Q: A glutamate on a strand of bacterial peptide deformylase lies where the heavy and light chains of an antibody Fv meet in a modelled complex. Numbering runs sequentially along each chain.

The target is: MRILTIKNKKDLSVLRQKLPFFDLSKAKKSELREVIKQMRAAMKAAPGVGLAANQVGRTERLFVAQVPKSRDSTSDEKFYAILNPKIVKLSEGKIIEEEGCLSVPETYGAVPRAEKVVLEGETLEGKKIRIKAWGLLARVFQHEVDHLDGKTFLDRTKEIYKVEADRRR

The starting antibody is: VH: QVQLVQSGAEVKKPGASVKVSCKASGYNFYYYPMNWMRQAPGQGLEWMGWIMQFLRLTTYADKFQGRVTFTLDTSISTAYMELSRLRSDDTAVYYCARNIKTDPSIFKYWGQGTLVTVSS VL: DVVMTQSPLSLPVTLGQPASISCRSSQSRLNKLGQPYLHWYLQKPGQSPQLLIYLASNRASGVPDRFSGSGSGTDFTLKISRVEAEDVGVYYCMQRSGPSFTFGQGTKLEIK

Modelled complex:
């Protein structure tokens, strides 16, 4: 499963597409389960902490993530597979942190995101979910939902810089 | 409850290398950048660079590019700064620092400092 | 390259009197929220630096209200309304530019 990058014009066209909500009751859940497994594996191999379906050339509105609930937490990371995600509430308070993206190679930015969000969506099993998130989890949710809306972190900041790949061999 | 504890003072000869450690506690080490600064005797503070495992991001200040290496051991929450080809003007106190959770540019937590003396 | 210039470099002050430290940047740097990337640190004798003011005007936790920061664009000021003996040390401004950080030269505050 290849991760698309903005350096390729065809990839860019796919990355810029806003993915529509879809009817999970009409979807092949066994196929979606396989897509989610493949996306999880691709995310970990890259490695990354989140991956949206259009970043791998899929058209289903879903993302995967594996992060702790808070950057201060020492608890184990939690895996998320969220279908038809929508951010329904954003705090007024914003936090600026460094972001990078598997689809935007060698590029980083200081990106403002809402400190807290409320995310709605569905599980693969069709259960409606509503997640209150803050800090790192909130940032990852905003980052991945942006991908599904055809946006990258480059749309959220002009404070962008390039860093050469790890030069220590 | 965030703490940064650095390795002890070192004395080195010109041309050698030094490796300073910074052991972190009280937070999830993987998700924060570690910054390195130095201060020569009677001089001001100087930023050397930062490293962050989460983003696979390492940045060295231009002055130190090619002589400094930052590494991490996330299993023991320890950052390392190695400076090679030491000169007498590398004599300084070396600090590690971590940012506040809301802005990576704001260094709230500092190690106690490690004096490195380079004597000819 | 960002150049940070502090004035004065040496600041003898009588106990109980106000003090003012200037920091000028060669470039205006704002975060995406329009806040200046300008921070102030105090290094007391024999200690590590401590955060004093962040984003030009915000006091760090535990910093007395006699300290205030102001300024915009390229010109910033740290003020102490009444200098106390514990305020002795070297004051640094710092600015972020891209992935890099630059400190001013420092201002040494002494009781005369």
């Amino acid at each position: 499963m290849r991760i698309l990058t903005i350096k390729n014009k065809k990839d860019l066209s796919v990355l810029r597409q806003k993915l529509p909500f879809f009817d999970l009751s009409k979807a092949k859940k066994s196929e979606l389960r396989e897509v989610i497994k493949q996306m999880r594996a691709a995310m970990k191999a890259a490695p990354g902490v989140g991956l949206a379906a259009n970043q791998v050339g899929r058209t289903e509105r879903l993302f995967v993530a594996q992060v702790p609930k808070s950057r201060d937490s020492t608890s184990d990371e939690k895996f998320y597979a969220i279908l038809n995600p929508k951010i329904v509430k954003l705090s007024e308070g914003k936090i600026i942190e460094e972001e990078g993206c598997l689809s935007v190679p060698e590029t980083y930015g200081a990106v403002p995101r809402a400190e807290k969000v409320v995310l709605e969506g569905e599980t693969l099993e069709g259960k409606k979910i509503r997640i209150k998130a803050w800090g790192l989890l909130a940032r990852v949710f905003q980052h991945e939902v942006d991908h599904l809306d055809g946006k990258t972190f480059l749309d959220r900041t002009k404070e962008i810089y390039k860093v050469e790949a790890d030069r220590r061999r | 409850q965030v703490q940064l504890v650095q390795s002890g003072a070192e004395v080195k000869k010109p041309g050698a290398s030094v490796k300073v450690s910074c052991k972190a506690s009280g937070y999830n080490f993987y998700y924060y950048p570690m910054n390195w600064m130095r201060q020569a005797p009677g001089q001001g503070l100087e930023w050397m660079g930062w490293i962050m495992q989460f983003l696979r991001l390492t940045t060295y200040a231009d002055k130190f590019q090619g002589r400094v290496t930052f590494t991490l051991d996330t299993s023991i929450s320890t950052a390392y700064m190695e400076l090679s080809r030491l000169r007498s003007d590398d004599t300084a106190v070396y600090y590690c620092a971590r940012n506040i959770k809301t802005d990576p540019s704001i260094f709230k937590y500092w190690g106690q400092g490690t004096l490195v003396t380079v004597s000819s | 390259d960002v150049v940070m210039t502090q004035s004065p470099l040496s600041l003898p002050v009588t106990l109980g009197q106000p003090a003012s430290i200037s920091c000028r940047s060669s470039q205006s740097r704002l975060n995406k929220l329009g806040q200046p990337y300008l921070h102030w640190y105090l290094q007391k004798p024999g200690q590590s630096p401590q955060l004093l003011i962040y984003l030009a005007s915000n006091r760090a936790s535990g910093v007395p209200d006699r300290f205030s920061g102001s300024g915009s664009g390229t010109d910033f000021t740290l003020k102490i309304s009444r200098v106390e003996a514990e305020d002795v040390g070297v004051y640094y401004c710092m600015q972020r530019s891209g992935p890099s950080f630059t400190f001013g030269q420092g201002t040494k505050l002494e009781i005369k």

How does the antibody meet that glutamate?

A: That is target Glu98, which forms a salt bridge with light Arg96 and is flanked by heavy Trp50, Leu55 and Pro104. Every structure and outcome here is a prediction, with no binding measurements behind it.

Q: How does the design with heavy Phe29Ile/Met52Leu/Leu57Ile fare?

A: It ranks far higher than the start and becomes the working design. Heavy Met52 only grazes target Arg71, whereas leucine there rests against target Glu98. Heavy Ile57 keeps the contacts with target Tyr108 and Val163, and heavy position 29 has no lasting contact either way. Heavy Trp50 also gains target Tyr161, while some hydrogen bonds elsewhere disappear. Better packing may outweigh those losses, but no single mutation can take the credit.

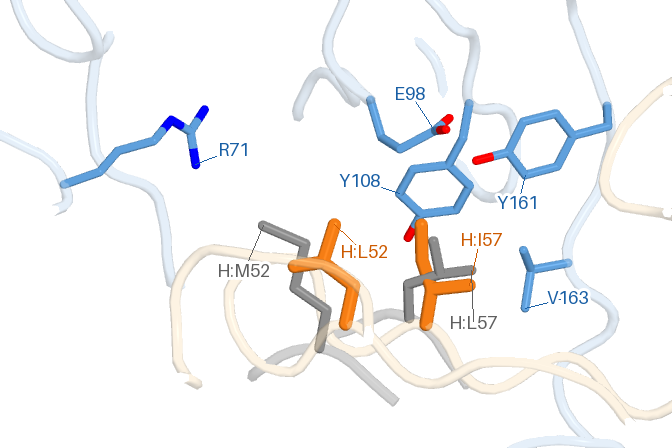
Heavy Leu57Ile and Met52Leu are shown with old side chains in gray, new ones in orange, and target residues including Glu98, Tyr108 and Val163 in blue. In every panel, a dashed line is a polar contact in that particular model; the text follows the consensus of the predictions, so the two can differ.

Q: What about heavy Thr102Phe with light Tyr37Thr?

A: The pair is predicted to strengthen binding and is carried forward. Heavy position 102 keeps its backbone hydrogen bond to target Ile96. Light position 37 gives up target Glu159, while light Leu33 gains target Pro112. These contacts do not clearly explain the improvement.

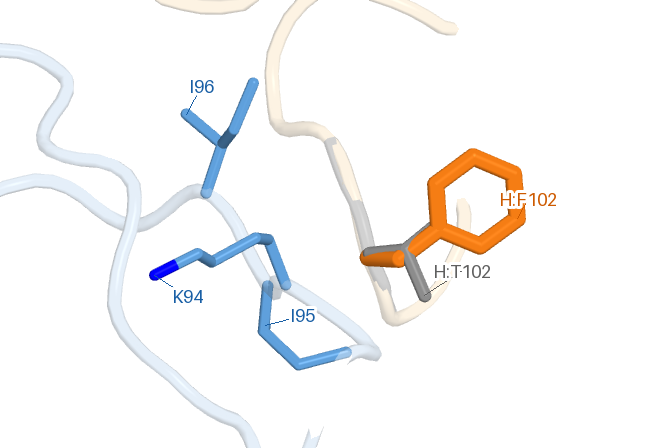
Heavy Thr102Phe appears beside target Lys94, Ile95 and Ile96.

Q: And heavy Phe102Asp/Pro104Ser?

A: Computed binding goes down, so the working design stands. Heavy Asp102 touches target Ile95 but loses the backbone bond and brings negative charge close to target Glu97 and Glu115. Heavy Ser104 trades proline's contact with target Ile96 for a hydrogen bond to target Glu98, and the antibody shifts its pose. Charge repulsion is a plausible cause, though the serine may contribute.

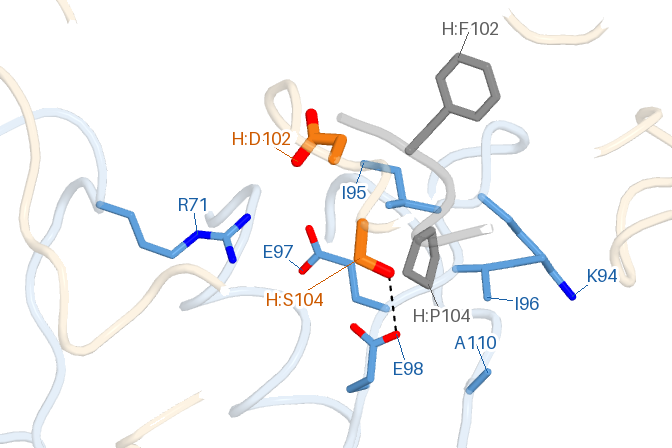
Heavy Phe102Asp/Pro104Ser is drawn with target residues including Ile95, Ile96, Glu97 and Glu98.

Q: What does heavy Phe54Ser/Thr58Val do?

A: It is predicted to weaken binding greatly and is dropped. The ring of heavy Phe54 lies against target Val49 and Leu136, a hydrophobic patch that the small, polar serine fails to hold. Heavy position 58 only skims the target before and after, so the missing ring is the likelier cause.

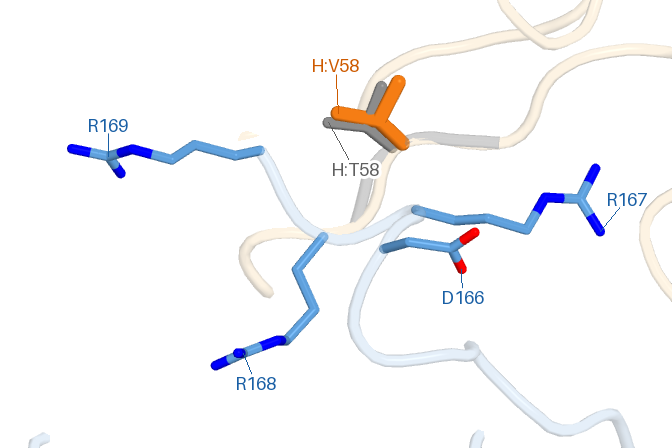
Heavy Thr58Val is shown with target Asp166, Arg167, Arg168 and Arg169.

Q: How about light Lys32Pro?

A: This design is predicted to bind more tightly and becomes the working design. The lysine lies along target Pro112, Arg156 and Thr157; the proline sits among target Ile96, Ala110, Pro112 and Glu159. Neighbouring light Leu33 gains target Ile96 too. A compact ring probably suits this largely nonpolar strand surface, and it may also stiffen the loop.

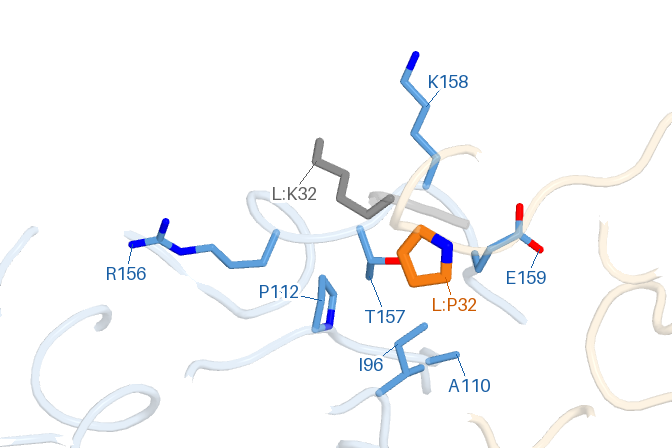
Light Lys32Pro appears among target residues including Ile96, Ala110, Pro112 and Glu159.

Q: What happens with light Leu30Ile?

A: Computed binding is about the same, and the leucine stays. Either side chain merely brushes target Glu159, so their difference in shape probably matters little.

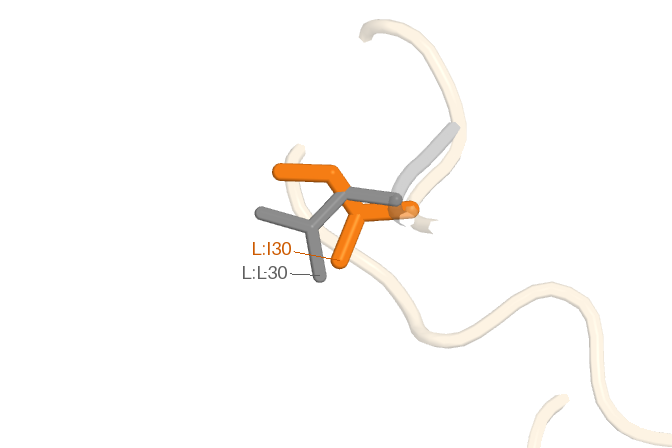
Light Leu30Ile is shown with no target residue near enough to draw.

Q: And heavy Tyr31Val/Phe54Asp with light Leu33Ile?

A: That design ranks lower and is set aside. Heavy Val31 stays against target Arg71, adding a backbone hydrogen bond, but loses target Leu136. Heavy Asp54 lets go of the hydrophobic patch, and light Ile33 keeps target Pro112 while losing target Lys94 and Ile96. Each mutation removes nonpolar contact, so all may share the blame.

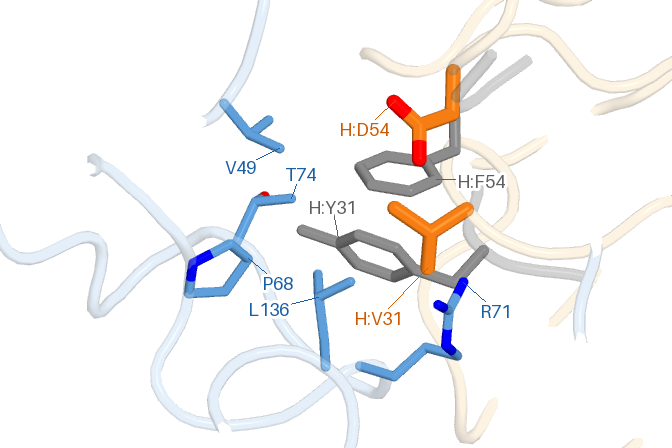
Heavy Tyr31Val/Phe54Asp is drawn with target residues including Val49, Arg71 and Leu136.

Q: What comes of heavy Phe54Val/Pro104Tyr with light Leu30Val?

A: The combination is predicted to destabilize the complex and is not kept. Heavy Val54 is hydrophobic but apparently too short, hardly reaching target Val49 and missing target Leu136. Heavy Tyr104 leans on target Glu98 in place of target Ile96, while light position 30 remains marginal. Either heavy mutation could account for the decline.

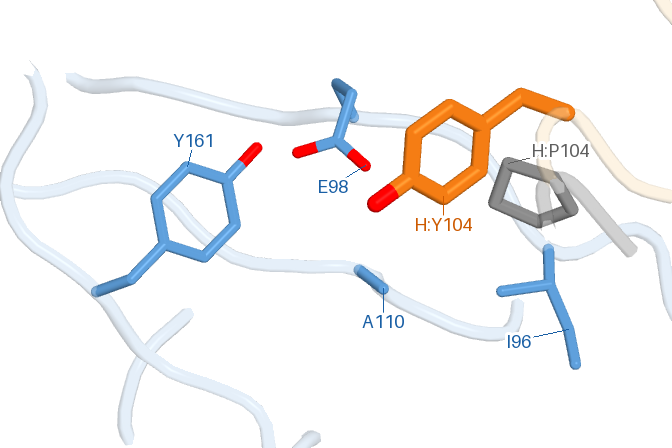
Heavy Pro104Tyr is shown with target Ile96, Glu98, Ala110 and Tyr161.

Q: Where does heavy Asn28Tyr rank?

A: Roughly level with the working design, which stays as it is. The tyrosine settles against target Arg71, Asp72 and Ser73, a loop that the asparagine only skims. Extra contact with this polar loop seems to earn little.

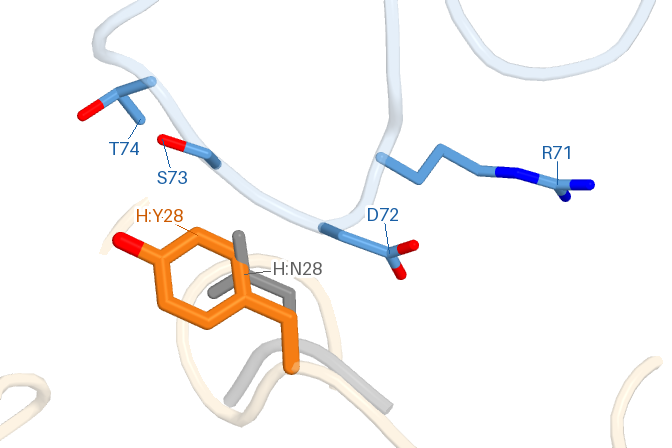
Heavy Asn28Tyr appears beside target Arg71, Asp72, Ser73 and Thr74.

Q: What about heavy Thr58Ile with light Arg96Gly?

A: This design is predicted to bind more weakly and is dropped. Glycine at light position 96 removes the salt bridge to target Glu98, whereas heavy position 58 loses only a faint touch on target Val163. Heavy Trp50 also swaps target Tyr161 for target Tyr108, which heavy Leu55 loses. The missing charge pair is the likeliest explanation, though it is not isolated.

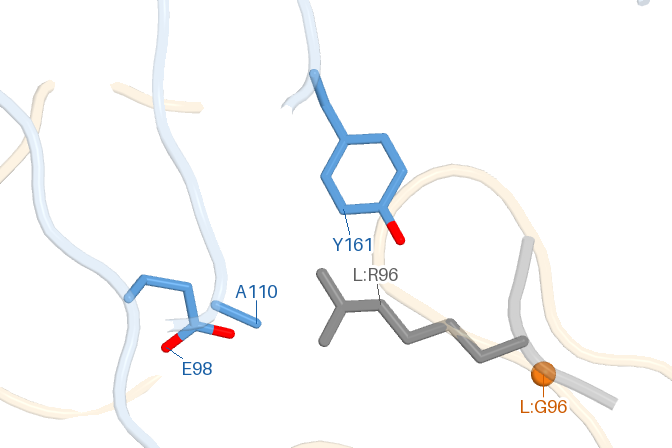
Light Arg96Gly is drawn with target Glu98, Ala110 and Tyr161.

Q: And heavy Tyr32Ile with light Pro99Leu?

A: Computed binding goes down sharply, and neither mutation is kept. Yet heavy Ile32 meets target Arg71 more fully than the tyrosine does, and light Leu99 adds target Tyr108 while keeping target Tyr161. Meanwhile heavy Trp50 and Leu55 change partners as in the previous design. The leucine may crowd these neighbours, or its loop may need proline's rigidity, but the contacts do not explain so large a drop.

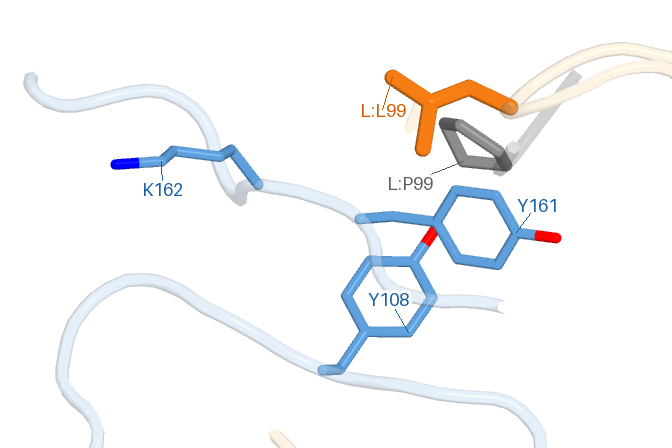
Light Pro99Leu is shown with target Tyr108, Tyr161 and Lys162.

Q: How does heavy Tyr30Asn with light Pro32Tyr fare?

A: It ranks far lower, leaving the working design in place. The prediction cannot place this antibody reliably, so its new contacts are unknown. Beforehand, heavy Tyr30 has no lasting target contact, while light Pro32 nestles by target Ile96, Ala110 and Pro112. A bulky tyrosine may not fit there, but that is conjecture.

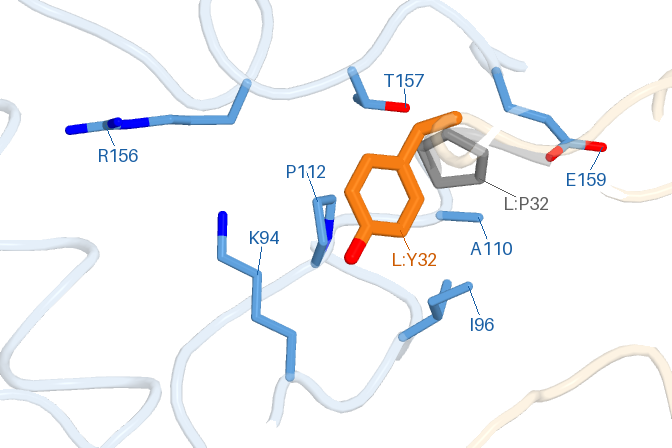
Light Pro32Tyr is drawn with target residues including Ile96, Ala110 and Pro112.

Q: What does heavy Phe102Ser do?

A: Predicted binding hardly changes, and the phenylalanine is retained. Serine makes the same hydrogen bond from its backbone to that of target Ile96, so the ring appears dispensable. This suggests that the earlier gain from heavy Thr102Phe with light Tyr37Thr owes little to the ring itself.

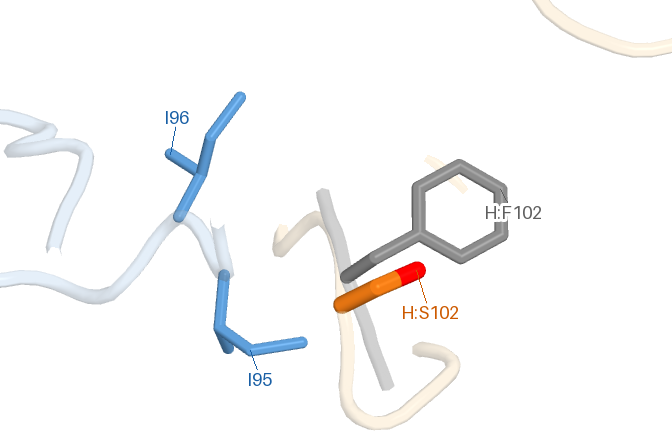
Heavy Phe102Ser appears beside target Ile95 and Ile96.

Q: What about heavy Trp50Leu/Leu55Tyr?

A: The pair is predicted to weaken binding and is set aside. Heavy Trp50 spans target Glu98 and Tyr161, whereas the smaller leucine only grazes target Tyr108. Heavy Tyr55 keeps target Glu98 and Glu99 but exchanges target Tyr108 for Gly100. A new hydrogen bond from heavy Thr59 to target Tyr108 apparently cannot make up for the lost packing.

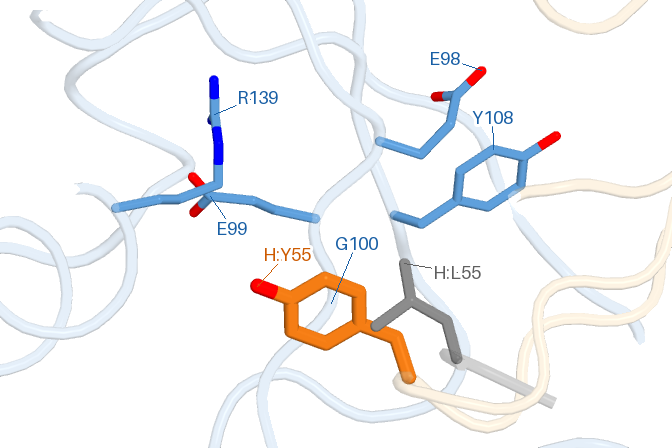
Heavy Leu55Tyr is shown with target residues including Glu98, Glu99, Gly100 and Tyr108.

Q: And heavy Lys108Asp?

A: It ranks about the same, so the lysine stays. Neither side chain makes a lasting contact with the target, which probably explains why reversing the charge does so little.

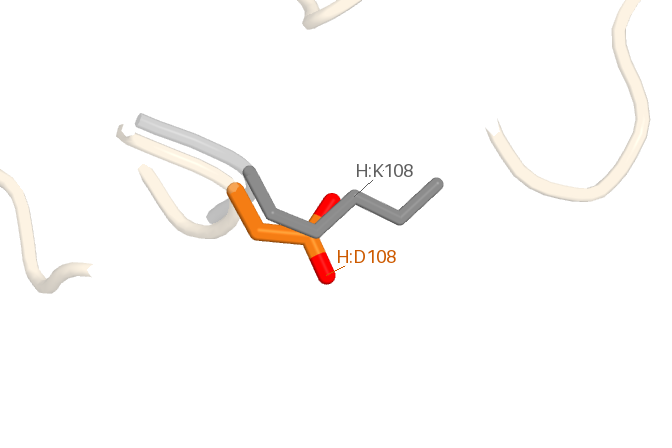
Heavy Lys108Asp is shown with no target residue close enough to include.

Q: Which design ranks highest overall?

A: The working design, with heavy Phe29Ile/Met52Leu/Leu57Ile/Thr102Phe and light Lys32Pro/Tyr37Thr. It is predicted to bind far more tightly than the start, and its interface is modelled with confidence.

Its sequence is: VH: QVQLVQSGAEVKKPGASVKVSCKASGYNIYYYPMNWMRQAPGQGLEWMGWILQFLRITTYADKFQGRVTFTLDTSISTAYMELSRLRSDDTAVYYCARNIKFDPSIFKYWGQGTLVTVSS VL: DVVMTQSPLSLPVTLGQPASISCRSSQSRLNPLGQPTLHWYLQKPGQSPQLLIYLASNRASGVPDRFSGSGSGTDFTLKISRVEAEDVGVYYCMQRSGPSFTFGQGTKLEIK

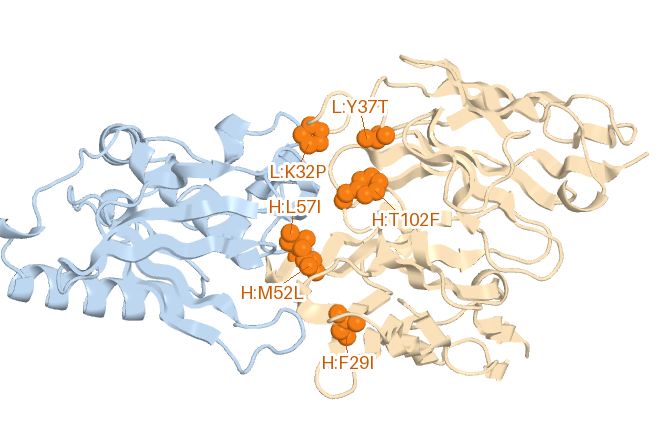
The whole final complex has the target in pale blue and the antibody in pale orange, with side chains that differ from the start as orange spheres.

Q: So what does this target want from a binder?

A: The predictions favor close nonpolar packing around a charge pair. Target Glu98 takes a positive partner in light Arg96, with a large aromatic at heavy 50 and leucines at heavy 52 and 55 around it. Aromatic rings at heavy 54 and 31 together cover the patch at target Val49 and Leu136, and an aliphatic side chain at heavy 57 meets target Tyr108 and Val163.

The surface around target Ile96 and Pro112 suits proline at light 32, the only gain traced to a single mutation, with light Leu33 beside it. Prolines at heavy 104 and light 99 also look worth keeping, though that evidence comes from combined mutations. Heavy 102 works through its backbone and accepts a small or large uncharged side chain.

The predictions argue against shrinking heavy 50 or 54, removing light Arg96, adding bulk at light 32 or 99, or placing an acid near target Glu97 and Glu115, where heavy Lys101 pairs with the latter. The mutations made singly at heavy 28, heavy 108 and light 30 offer little either way.